Student: The target is an ArsR family transcriptional regulator: MIVVPDKTMKLKYSIIGAGSRILKELDTPQTVSSLWEKVRHSDEVGTFDKYVLILDFLYALGLIEFKEGLLKKVNKNDKEGQMR
The starting minibinder is: NFDEEEKKEEKEIKKFIKLLRKFLKGEISKDEKKEFINDLIEFFEEVDPDGKDREILNELKEKAENDELDKEYVKEFLKYVFFKYAQ

The two are predicted to dock like this:
Amino acid sequence: MIVVPDKTMKLKYSIIGAGSRILKELDTPQTVSSLWEKVRHSDEVGTFDKYVLILDFLYALGLIEFKEGLLKKVNKNDKEGQMR
Amino acid sequence: NFDEEEKKEEKEIKKFIKLLRKFLKGEISKDEKKEFINDLIEFFEEVDPDGKDREILNELKEKAENDELDKEYVKEFLKYVFFKYAQ
Repeated sequence: MIVVPDKTMKLKYSIIGAGSRILKELDTPQTVSSLWEKVRHSDEVGTFDKYVLILDFLYALGLIEFKEGLLKKVNKNDKEGQMR
Repeated sequence: NFDEEEKKEEKEIKKFIKLLRKFLKGEISKDEKKEFINDLIEFFEEVDPDGKDREILNELKEKAENDELDKEYVKEFLKYVFFKYAQ
């Protein structure tokens, strides 16, 4: 059971929740605007400013990359994880 | 008022991400690092409220106290927090 005590805890959940939703919708490489259209109506993401902040968060963690104008999920562990 | 709540949320998210980026770049001040470590602790406590994974939190705190907290550890720590919530 998760207890939501005050406003500060809700904010940290917001980062993780929005990030999870964004990753779910990033099933194929796509533009920032294409992905935004998929997530803009979700309660987790809410605003474009928040969307951009969460993208920056995911990029900083290495969970997404931006290549040739397209956002893509970093999920290639099968080949590269083999040689860790 | 809800507009102010929204801007407060975005400001707090922005501050956390800024501290994370500074830490990963090695450009974080001592005061900023202290604040960042406190944020990491709060993040973890939000996803582990019953303390089942307290050992992981204790390791973070020990590394922080000994100035042994490195970039790869923090990335993995946040990934763990992220995917624990997403379950």

Tutor: All structures and effects here are computed rather than measured, with each outcome resting on how a model rates the interface.

Student: In the binder's first helix, E5 has no steady contact with the target. What does E5L do?

Tutor: Computed binding stays about level. Leucine finds no lasting partner either, so the starting design remains the baseline.

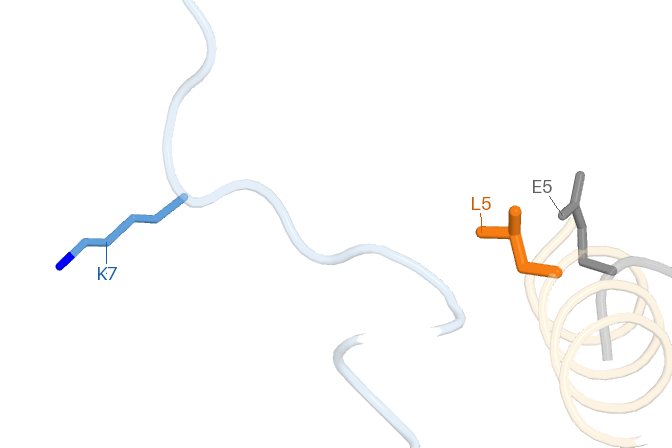
E5L near target K7, with the old side chain gray, the new one orange and target residues blue. Only one of the repeated predictions is pictured each time, with dashes for its possible hydrogen bonds; a bond that most other predictions lack is treated as absent in the text.

Student: Along that helix, K14 rests against the target's L53. How about K14V?

Tutor: Predicted affinity hardly moves, and the swap is dropped. Valine also meets L53, suggesting that this contact needs only a little hydrocarbon.

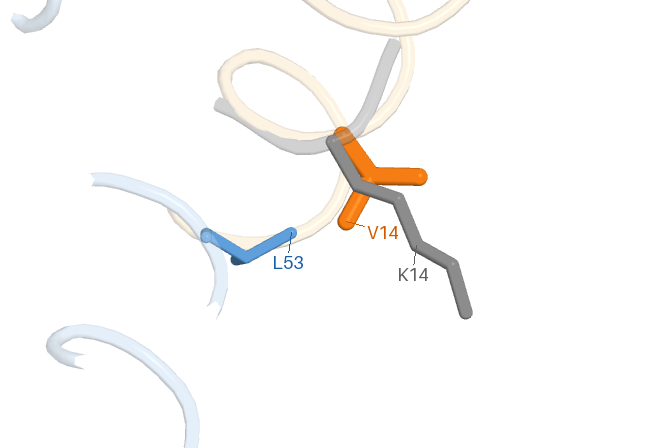
K14V beside target L53.

Student: L78, in the fourth helix, lies against target L61. And L78I?

Tutor: It ties in the prediction and is not kept. Isoleucine, a hydrophobe of the same size, holds L61 and also reaches target F57, with no evident benefit.

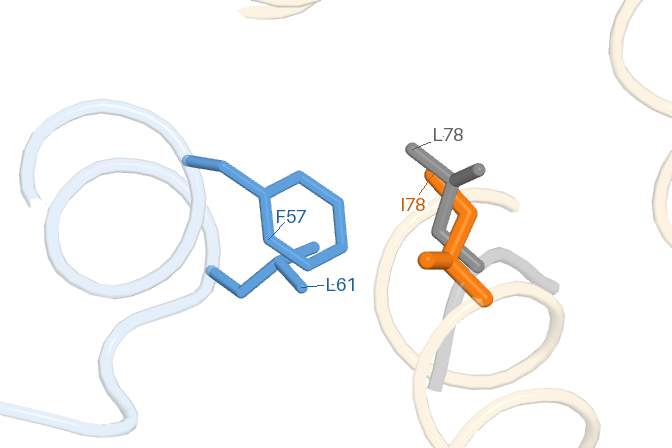
L78I with target F57 and L61.

Student: The first helix's E9 hydrogen-bonds to target S14 and forms a salt bridge with target K50. What happens with E9Q?

Tutor: Computed binding is essentially unchanged, so E9 stays. Glutamine makes just a hydrogen bond to K50, so the charge seems dispensable.

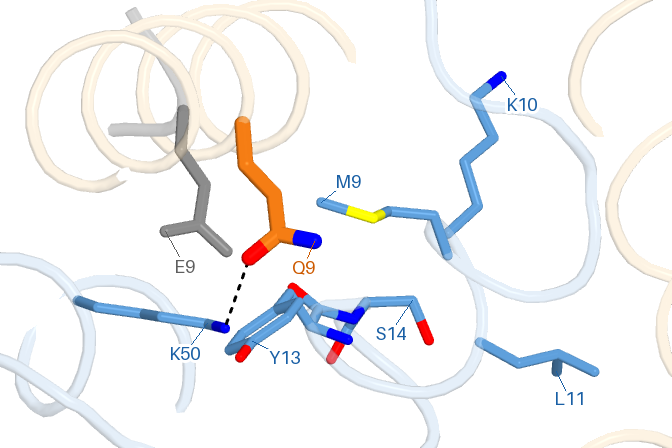
E9Q near target S14 and K50.

Student: In the same helix, E12 grazes target L11, while I17 sits on target L53 and F57. What about E12W/I17Y?

Tutor: The pair is predicted to impair binding. Tryptophan meets target I15, and tyrosine lies against target D56 and F57. The binder shifts, and its R21 loses a salt bridge to D56. The added bulk may disturb the fit, but neither swap can be singled out.

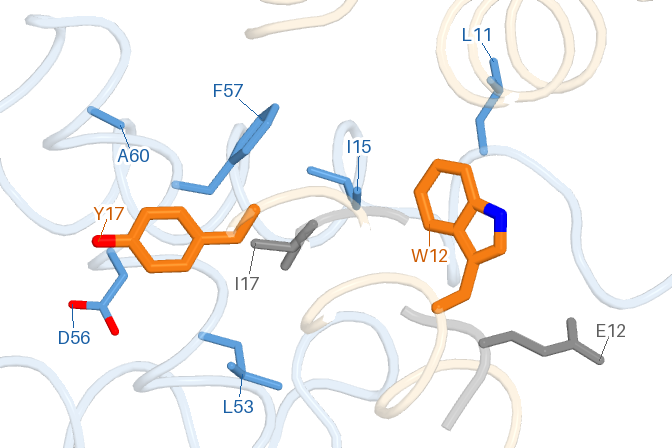
E12W/I17Y with target L11, I15, L53, D56 and F57.

Student: E6, early in that helix, has no stable partner on the target. How does E6R fare?

Tutor: Predicted affinity increases, making this the baseline. Arginine packs against T47 in a target loop. Its reach probably helps, and losing a negative charge may suit a region that includes target D49.

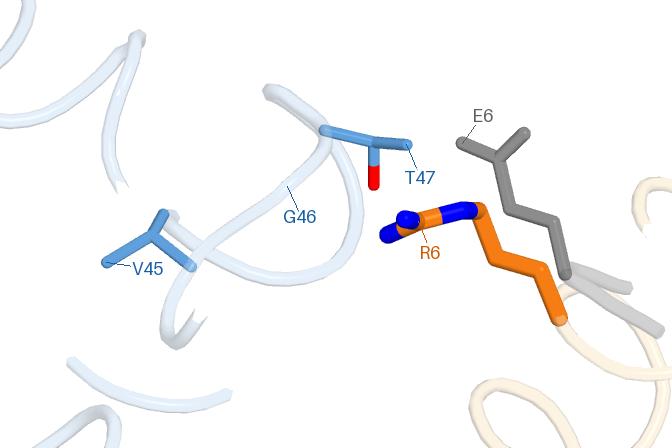
E6R beside target V45, G46 and T47.

Student: In the second helix, F43 touches target I16. What comes of F43M?

Tutor: The prediction shows no real difference, and F43 stays. Methionine covers I16 too, so an aromatic ring appears unnecessary.

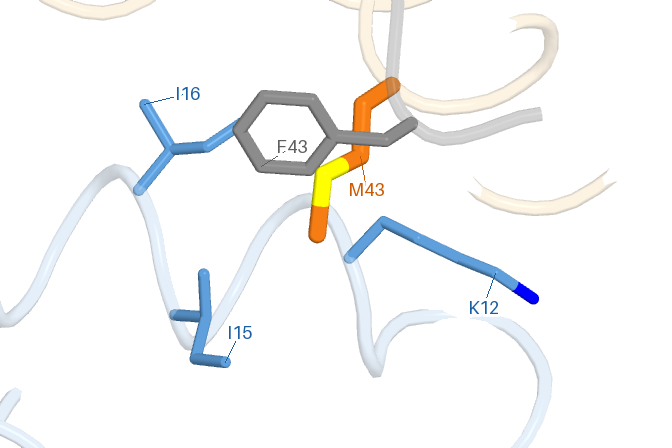
F43M with target K12, I15 and I16, the old binder overlaid on the new pose.

Student: Y80, in the fourth helix, makes no consistent target contact. Does Y80F matter?

Tutor: Computed binding goes down. Phenylalanine has no steady partner either, though binder K75 loses touch with target L61. The contacts don't explain why removing the hydroxyl hurts.

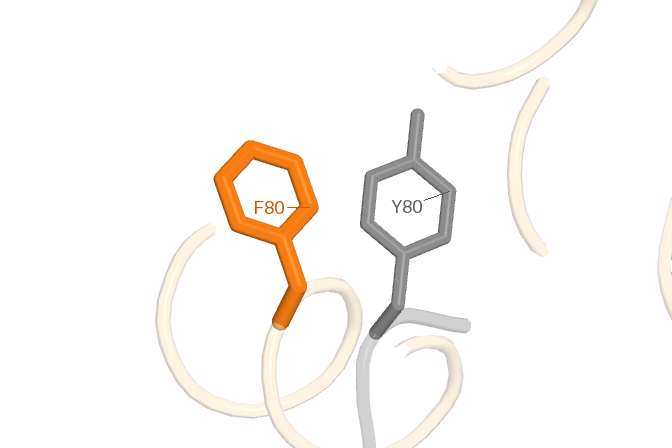
Y80F, with no target residue close enough to draw.

Student: Nearby, F82 contacts the target's I16, G19, L23, F57, L58 and L63. What does F82I do?

Tutor: It is predicted to improve binding and joins E6R in the baseline. Isoleucine sits against target I16, S20 and F57, while binder V81 gains target I16 and binder Y85 gains target G17. The smaller side chain may let this helix settle more snugly.

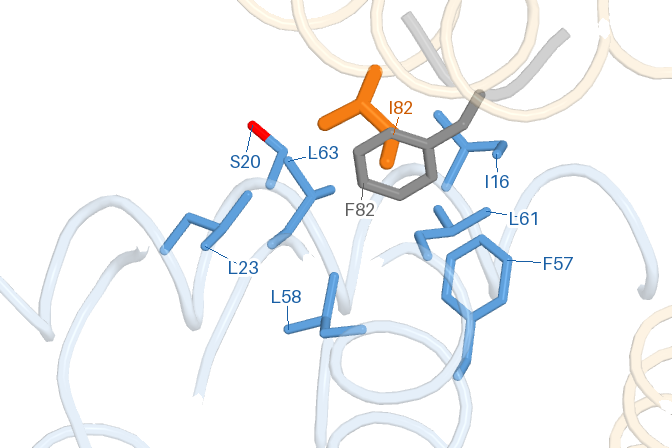
F82I among target I16, S20, L23, F57, L58, L61 and L63.

Student: Back in the first helix, I13 nestles among target I15, K50, L53 and I54. How about I13M?

Tutor: That design comes out behind in the prediction. Methionine trades L53 for target S14, and binder E9 loses its salt bridge to K50. A compact, branched side chain probably fits this largely nonpolar spot better than a long, flexible one.

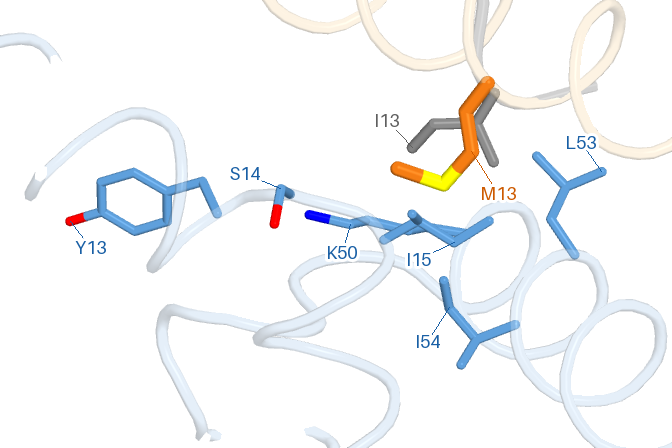
I13M among target S14, I15, K50, L53 and I54, the old binder overlaid on the new pose.

Student: Take that same I13, plus L78 on target L61. What about I13R/L78A?

Tutor: Predicted affinity decreases sharply. Arginine keeps target I15 and K50 but loses L53 and I54, and places positive charge beside K50. Binder R6 and E10 let go of target T47, and E9's salt bridge breaks. Alanine still touches L61. Repulsion and poorer packing are plausible causes, though each swap's share is unknown.

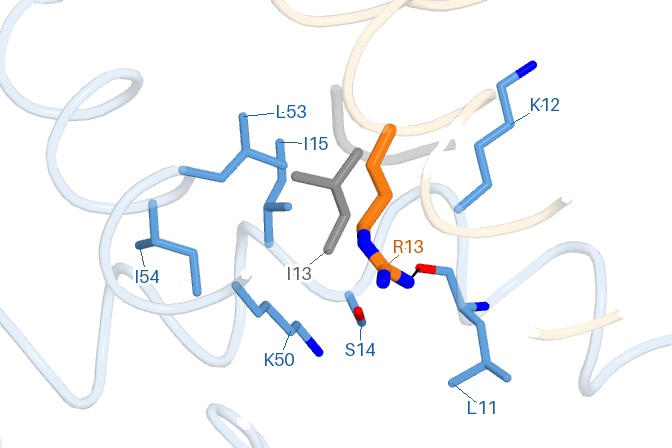
I13R among target I15, K50, L53 and I54.

Student: And L78F alone, at that contact with target L61?

Tutor: Binding is predicted to be impaired. The ring touches L61 and target F57, but binder F16 loses F57, and binder F43 loses target I15. Since isoleucine reaches F57 harmlessly, the ring's bulk may be the trouble.

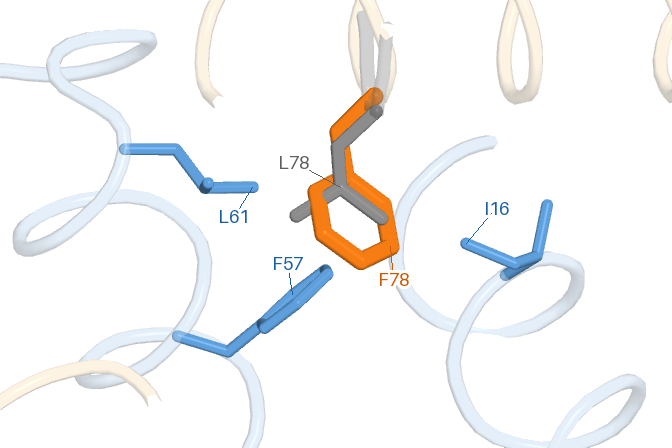
L78F with target I16, F57 and L61.

Student: F43 now lies on target I15 and I16, and the fourth helix's V81 also meets I16. How does F43I/V81L do?

Tutor: Computed binding holds roughly steady, and the baseline stands. I43 contacts target K12 and I16, while L81 only brushes I16. This patch seems to accept various hydrophobes, although the swaps could offset each other.

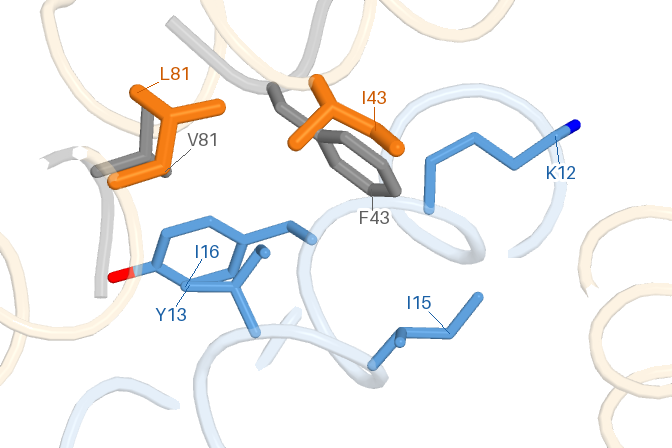
F43I/V81L near target K12, Y13, I15 and I16.

Student: L20, in the first helix, leans on target F57. What follows from L20V?

Tutor: Computed binding goes down. Valine scarcely reaches F57, so leucine's extra length is probably needed to cover the ring.

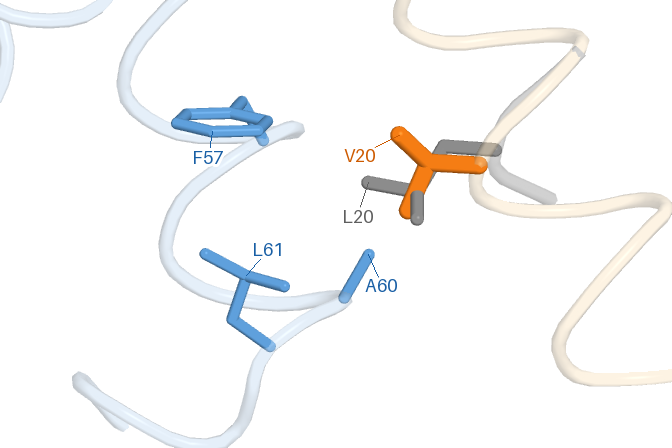
L20V with target F57, A60 and L61.

Student: Neither D39 in the second helix nor E55 in the third has a steady target contact. What about D39G/E55D?

Tutor: This design comes out ahead in the prediction and becomes the baseline. G39 has no lasting partner, but D55 forms a salt bridge with the target's terminal R84. So does binder D53, while binder I56 and Y80 pack against that arginine. Securing the target's tail may explain the gain, though neither swap is assessed alone.

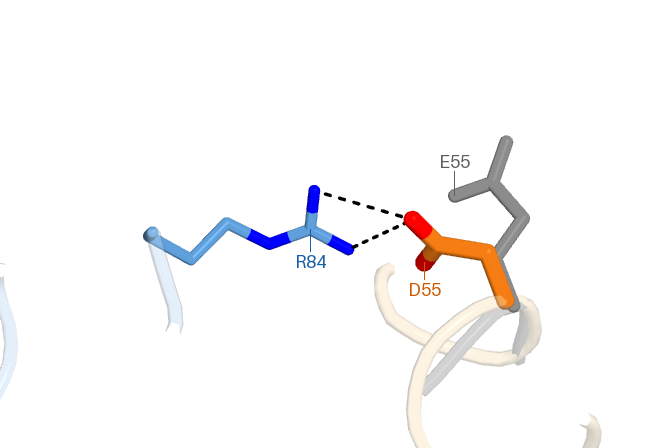
E55D with target R84, the old binder overlaid on the new pose.

Student: In the fourth helix, F83 rests on target L63. What does F83R do?

Tutor: Predicted affinity decreases steeply. Arginine touches target L63 and K76 and hydrogen-bonds to the backbone of target V74, but binder D53 and D55 lose their salt bridges to R84. A charged group probably suits this hydrophobic contact poorly, and the new hydrogen bond evidently cannot compensate.

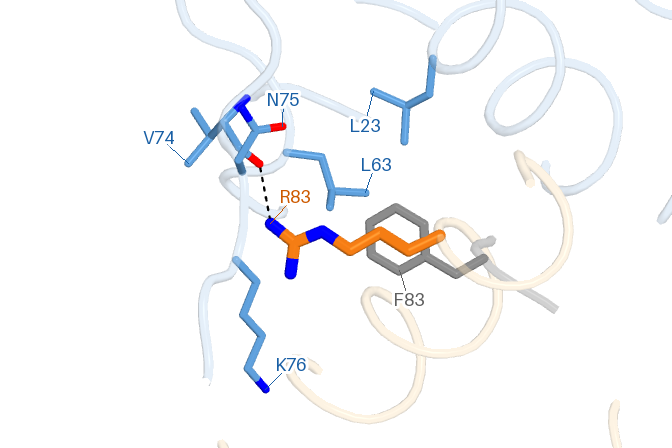
F83R with target L23, L63, V74 and K76.

Student: Which design is best overall?

Tutor: The one carrying E6R/D39G/E55D/F82I, which comes out far ahead of the start in the prediction, with a confidently modelled interface: NFDEERKKEEKEIKKFIKLLRKFLKGEISKDEKKEFINGLIEFFEEVDPDGKDRDILNELKEKAENDELDKEYVKEFLKYVIFKYAQ

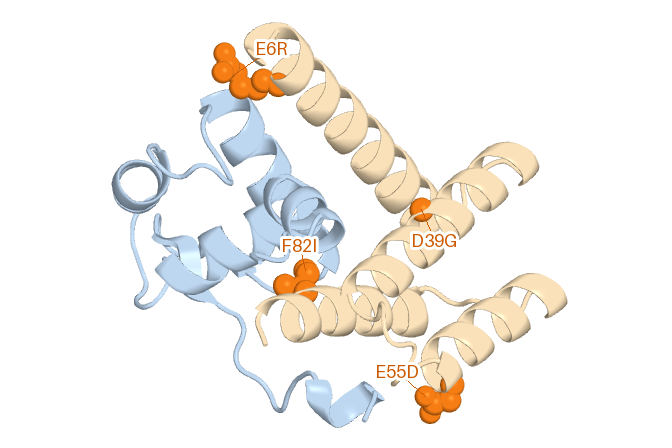
The final complex, with the target pale blue, the binder pale orange and the changed side chains as orange spheres.

Student: So what does this target want from a binder?

Tutor: The predictions favor well-fitted hydrophobes against the target's I15, I16, L53, F57, L61 and L63. On the binder, that means isoleucine at 13 and 82, leucine at 20, leucine or isoleucine at 78, and phenylalanine at 83. I17 and Y85 add packing, while positions 14 and 43 allow some variety.

Around the edges, they favor binder R6 against target T47, tyrosine at 80, and aspartates at 53 and 55 facing target R84, with D55 supported only alongside G39. They disfavor a longer side chain at 13, a shorter one at 20, phenylalanine at 78 or 82, added bulk at 12 and 17 together, and positive charge at 83 or, less certainly, 13.